An arginine at the end of a helix stood out in the binding site of the target, a Cullin family profile domain-containing protein from Pentapetalae. It formed a salt bridge with the first helix of a 93-residue minibinder, which also laid a short strand and a long final helix against the target.

Target sequence: MVECLGAFEEFYDLKTKNRKLTWIYSLGTCHLIGKFEAKDVELIVTTYQASTLLLFNNRSKGLSCPEIMTQLNMPEEDVIRLLHSLCDKYMILLKEPNTETTISPMDYFQFNPRFTSDISTIEIPPPPLPPVDEKKKLIEDVEKIGKYAIDASIVRIMKSRKVLHYQQLVTECVEQLEHRFKPQVTNIKKRIEDLISGDYLERDKLDPNLIKYLA

Starting binder sequence: GGDDGDDSPADKIIKKDEEIQKEMKELKKELKKLKKKLDELQKKLDPNFVVKVDVEGPLKSNIPQAFVQLKILILILALLVRIDEENDRRRRQ

In silico complex, binder last:
Amino acid sequence: MVECLGAFEEFYDLKTKNRKLTWIYSLGTCHLIGKFEAKDVELIVTTYQASTLLLFNNRSKGLSCPEIMTQLNMPEEDVIRLLHSLCDKYMILLKEPNTETTISPMDYFQFNPRFTSDISTIEIPPPPLPPVDEKKKLIEDVEKIGKYAIDASIVRIMKSRKVLHYQQLVTECVEQLEHRFKPQVTNIKKRIEDLISGDYLERDKLDPNLIKYLA
Amino acid sequence: GGDDGDDSPADKIIKKDEEIQKEMKELKKELKKLKKKLDELQKKLDPNFVVKVDVEGPLKSNIPQAFVQLKILILILALLVRIDEENDRRRRQ
């Protein structure tokens, strides 16, 4: 348990812990198995929803909105949206009192052990929470890593071949990368043009479909 | 300059990709260790909600996506450990 917390801190360098935790909640989806009385149901939820549901593990008592706000370090407005998403379409949690659909800060929530579904896997509709800029930054970082892999593949092929037809270069690049990820051909073509512009490669003057290694 | 050996622009591209591949292998190993700890923790407590972690699926589908998945899973696991420790403390009281 301490080792997991240590890995968390080392991996992310949490100088601003509250900000880092907020973007974690905004990223990705989680698969949970809900252990309900009638049967187990697989739930596909956002990270926000998963973190909320996990607060109800091993508890006989419910939780109030302020308690959930404290545990998740989230503002009231966002916690209310989270809780609504878990009590509305699929009643994974039960709200008390159940006389109103509107959630107030003094409402009380608990695990619903009697929940069941005809379908063994359900996707819970995500709450309408605001987007965070960190998600865009991660997408950009992921795209950079793919770009490096494609560039390296093209350079390896051309360094070995010296001269190769454009379509053969694209085909060999796909073949080299398929064991790592499935590249989009349009991205490979973009990288070839950028490597030509950067003087790593050139087109033959007599046959522009022939690519030659320069670097 | 004019040295095309270890520091050529093309060699730097290849070396950068090799560094990324090495980092991916290290992250995959760390994720597998954390998954084992999560599985042990969840078996101990018989919780209402059990997190499913598939370390092989995301890593096979896309190397850039695998970085995002590894970061998310590591942070989720750290959160789950914190939550479980808080729940254990409340049960003792």

All structures were computed, and every judgement of binding came from prediction rather than measurement. Each variant was made from, and compared with, the best design up to that point, called the working design.

The first design combined L34R, in the binder's first helix, with K60E, in its second. Leu34 had no stable contact with the target, and Lys60 grazed target Arg180. When both were applied, predicted binding remained about the same. Arg34 also lacked a steady partner, while Glu60 brushed target Arg180 and Phe181, probably too lightly for the charge reversal to matter. Neither substitution was kept.

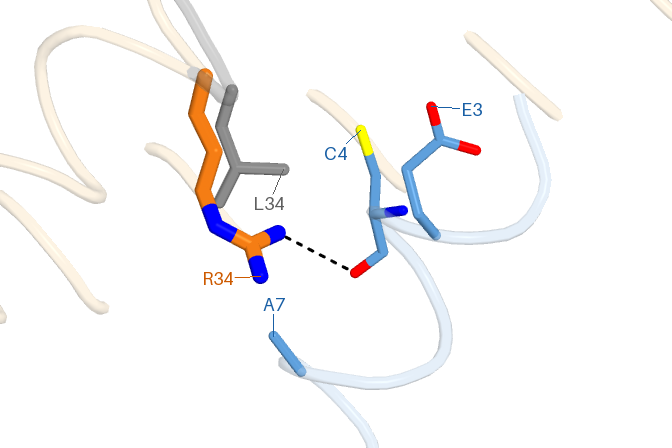
L34R is shown with target Glu3, Cys4 and Ala7, with the old side chain gray, the new one orange and target residues blue. These views use one predicted model apiece and draw its polar contacts as dashes; the text goes by what most predictions agree on, which may be fewer bonds.

The next design paired E30S, in the first helix, with D84L, in the third. Neither Glu30 nor Asp84 had touched the target consistently. With the pair in place, the target was predicted to be engaged better than by the working design, and both were carried forward. Ser30 made no steady contact, and Leu84 lightly touched target Leu54 and Asn57.

The binder also shifted on the target. Its Asp46 gained a salt bridge to target Lys35, and its Asp17 and Asn62 came against target Ala149 and Arg180, respectively. Binder Asn48 lost a hydrogen bond to the backbone of target Phe56, and binder Lys52 lost its salt bridge to target Glu42. Replacing a carboxylate near a target leucine may have eased burial of that surface, but neither substitution was tested alone.

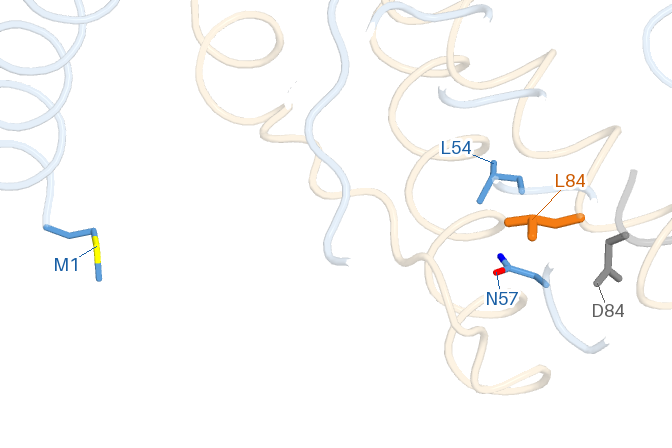
D84L is shown with target Met1, Leu54 and Asn57.

I63S altered the loop before the third helix, where Ile63 rested against target Phe181. Once it was introduced, the computed verdict was improvement, and it joined the working design. Ser63 exchanged that packing for a hydrogen bond between its backbone and the backbone of target Arg180. Because the bond did not involve the hydroxyl, the likely benefit was that a small, unbranched residue let the loop settle into a suitable geometry.

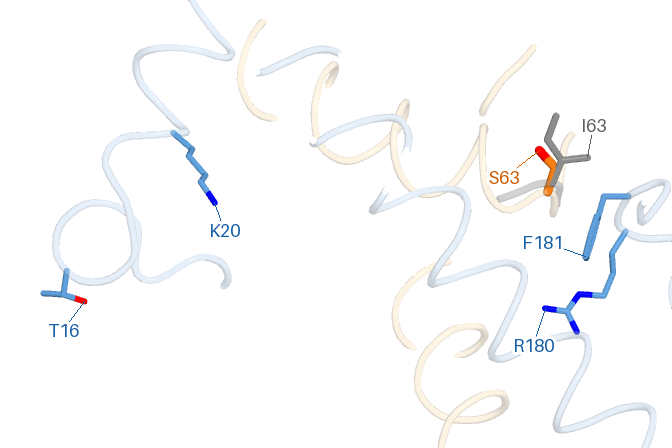
I63S is shown with target Thr16, Lys20, Arg180 and Phe181.

L45I and P64A were made together. Leu45, ending the first helix, hydrogen-bonded through its backbone to target Asn58, while Pro64, beginning the third, sat among target Val142, Ile145, Gly146 and Phe181. When they were applied, predicted binding weakened, and both were discarded. Ile45 touched Asn58 without the hydrogen bond, and Ala64 retained only Val142 and Ile145. Among other changes, binder Asp46 lost its salt bridge to target Lys35. The proline ring may have both filled a nonpolar patch and stiffened the start of the helix, although the branched isoleucine could equally have caused the loss.

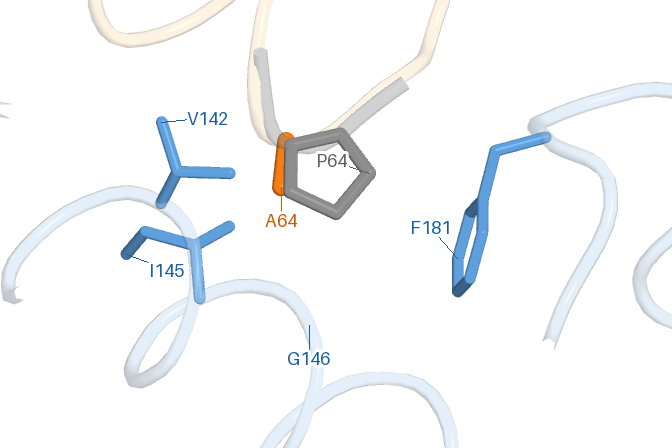
P64A is shown with target Val142, Ile145, Gly146 and Phe181.

L75P replaced a third-helix leucine that lay against target Phe8. With proline in place, the modelled binder engaged the target about as well as the working design. Pro75 had no stable target contact, suggesting that the leucine's contribution was dispensable. Proline usually disrupts the middle of a helix, and the contacts did not explain why it was tolerated. Leucine was retained.

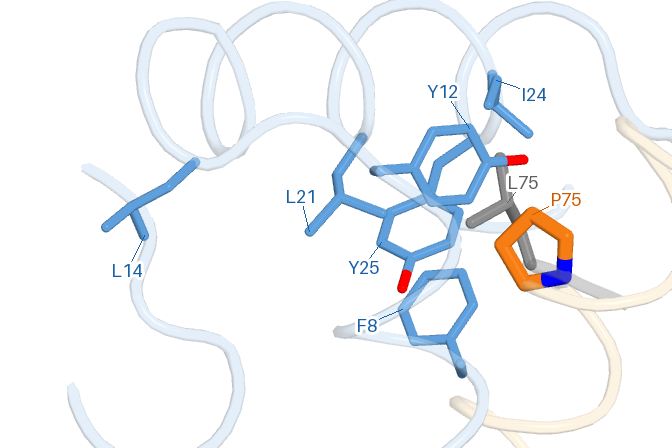
L75P is shown with nearby target residues, including Phe8, Tyr12 and Ile24.

I74A shortened the neighbouring Ile74, which had no steady target partner in the working design. On its introduction, the predicted verdict was essentially no change. Ala74 likewise stayed out of the interface, so there was presumably little to lose. The substitution was not kept.

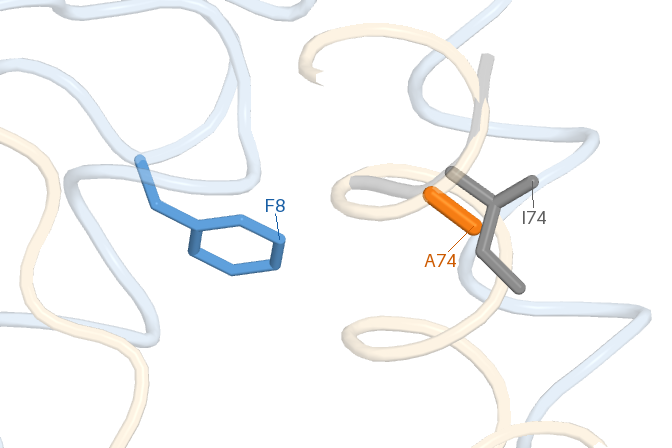
I74A is shown with target Phe8.

I76V trimmed another third-helix residue, Ile76, which touched target Thr47. When it was applied, binding was expected to persist at about the same strength. Val76 still reached Thr47, suggesting that the smaller branched side chain sufficed. The working design stayed as it was.

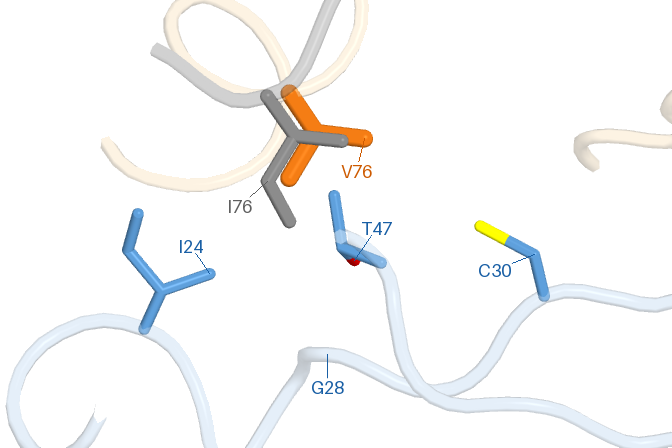
I76V is shown with target Ile24, Gly28, Cys30 and Thr47.

K16I changed a first-helix lysine that leaned on target Tyr148. With isoleucine in place, predicted engagement roughly matched that of the working design. Ile16 met the same tyrosine, which probably needed only a hydrocarbon surface, something the stem of lysine also supplies. The substitution was set aside.

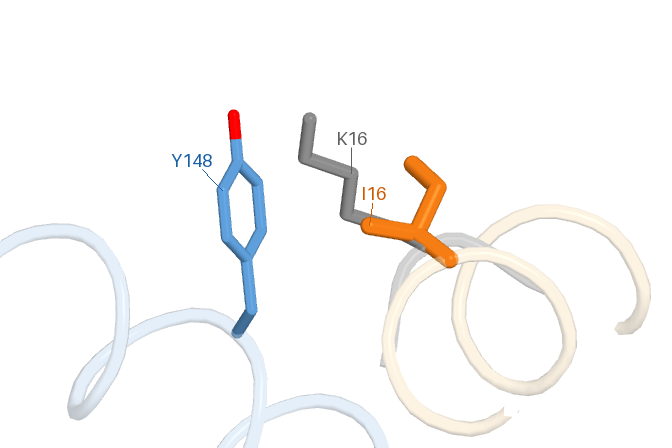
K16I is shown with target Tyr148.

K16I was then combined with V51I, in the binder's strand. Lys16 contacted target Tyr148, and Val51 contacted target Leu32. When the two were introduced, the computed verdict was no appreciable change. Ile16 kept the tyrosine contact, and Ile51 reached target Leu54 as well as Leu32. The extra packing apparently added little, and neither was adopted.

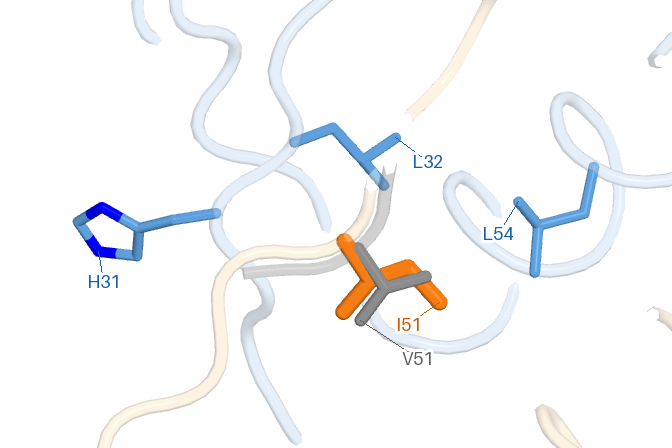
V51I is shown with target His31, Leu32 and Leu54.

A10M lengthened a residue early in the first helix, where Ala10 touched target Tyr213. When it was applied, modelled binding held about steady. Met10 spread across target Val155, Tyr200 and Tyr213. There was evidently room, but the cost of ordering a flexible side chain may have offset the wider contact. Alanine was retained.

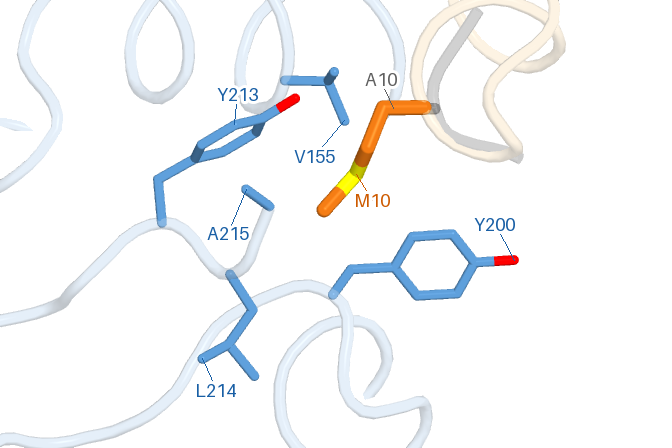
A10M is shown with nearby target residues, including Val155, Tyr200 and Tyr213.

Another design joined K16Y to K52D. Lys16 lay on target Tyr148, while Lys52, just beyond the strand, touched target His31 and Ile33 and shared a backbone hydrogen bond with His31. With both in place, the target was predicted to be held about as well as before. Tyr16 stayed against Tyr148, and Asp52 lost the packing but preserved the hydrogen bond. The backbone may therefore have mattered most at position 52, though opposing effects could not be excluded. Neither was carried forward.

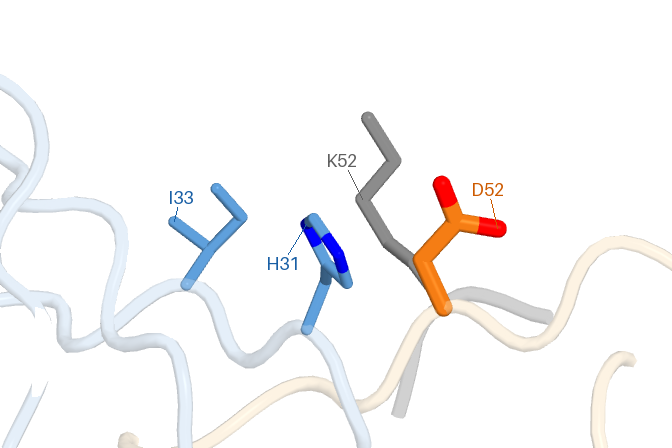
K52D is shown with target His31 and Ile33.

N87Q extended a third-helix asparagine that hydrogen-bonded to the backbone of target Leu54. Once it was introduced, the prediction was for much the same binding. Gln87 made the same bond, so either amide seemed adequate. Elsewhere, binder Asn48 gained a hydrogen bond to the backbone of target Asn58, while binder Ile83 and Arg90 lost their packing against target Leu54 and Arg59, respectively. Asparagine was kept.

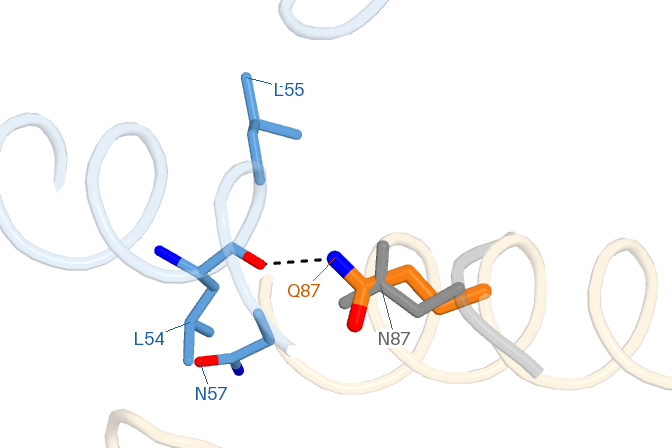
N87Q is shown with target Leu54, Leu55 and Asn57.

I72F and A78V enlarged two third-helix residues. Ile72 contacted target Ile24 and Leu138, and Ala78 skimmed target Leu5. When both were applied, computed binding stayed roughly level. Phe72 kept Ile24 but traded Leu138 for target Leu27 and Gly28, while Val78 met target Phe8. The added bulk seemed to redistribute nonpolar contact without improving the fit, and the pair was dropped.

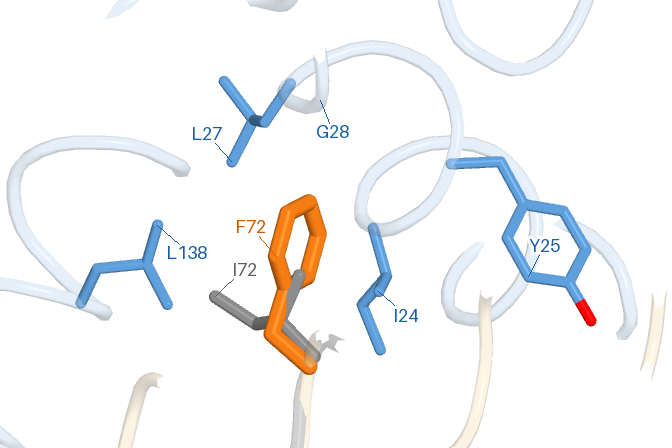
I72F is shown with target Ile24, Tyr25, Leu27, Gly28 and Leu138.

N62D placed a negative charge in the loop where Asn62 rested on target Arg180. With aspartate in place, predicted engagement was comparable to that of the working design. Asp62 touched the arginine without forming a salt bridge, perhaps because binder Asp17 already paired with it. The substitution was not adopted.

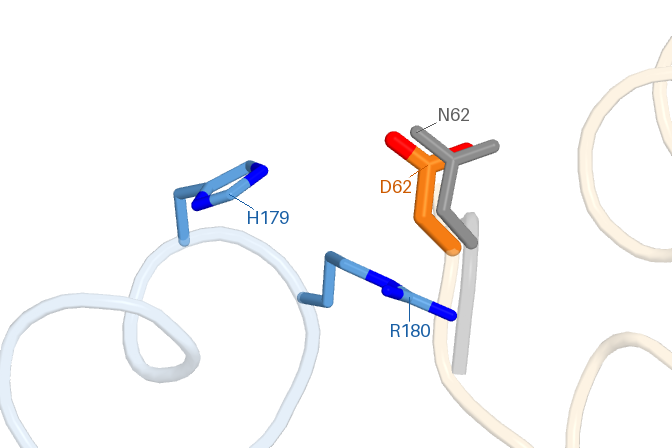
N62D is shown with target His179 and Arg180.

I14L altered the branching of a first-helix residue that sat against target Val155 and Arg156. On its introduction, the modelled verdict was little or no change. Leu14 kept both contacts and added target Ala152, which binder Ile13 also reached. The surface appeared to accept either aliphatic shape, and isoleucine was retained.

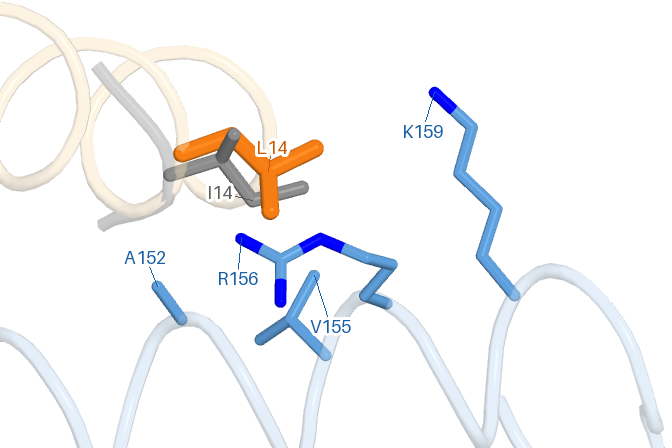
I14L is shown with target Ala152, Val155, Arg156 and Lys159.

The best design overall carried E30S, D84L and I63S, and its predicted binding was far better than that of the start, with a confidently modelled interface.

Final binder sequence: GGDDGDDSPADKIIKKDEEIQKEMKELKKSLKKLKKKLDELQKKLDPNFVVKVDVEGPLKSNSPQAFVQLKILILILALLVRILEENDRRRRQ

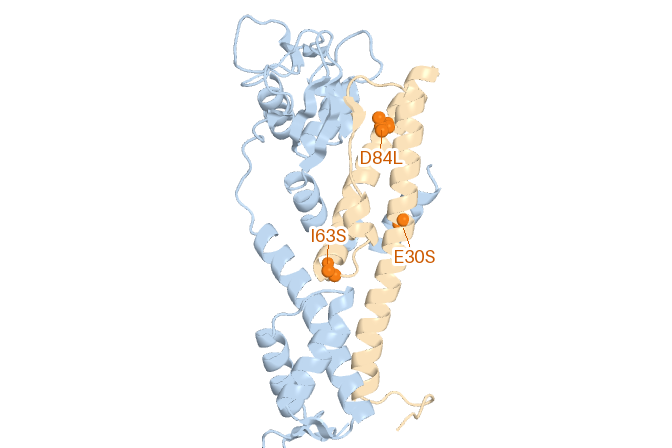
The final complex is shown with the target pale blue, the binder pale orange and the side chains that differ from the start as orange spheres.

Taken together, the predictions favored a binder that covered several target surfaces. Its first helix set aliphatic Ile13, Ile14 and Ile20 against the target helix bearing Tyr148 and Val155, while acidic Asp11, Asp17 and Glu18 paired with target Lys159, Arg180 and Arg156, respectively. Binder Asn48, Val50 and Lys52 bonded backbone to backbone with the target strand, and binder Phe49 filled a largely nonpolar pocket that included target Leu32, Phe36, Leu53 and Phe111. Most of these positions were never varied, so their importance was inferred from the structures.

Among the positions tested, the predictions favored serine at binder position 63, with its backbone bonded to target Arg180, and serine at 30 together with leucine at 84 in place of two acids. They argued against replacing Leu45 and Pro64 together with isoleucine and alanine. Larger nonpolar side chains at binder positions 10, 51, 72 and 78, and an added acid beside target Arg180, were tolerated but brought no predicted gain.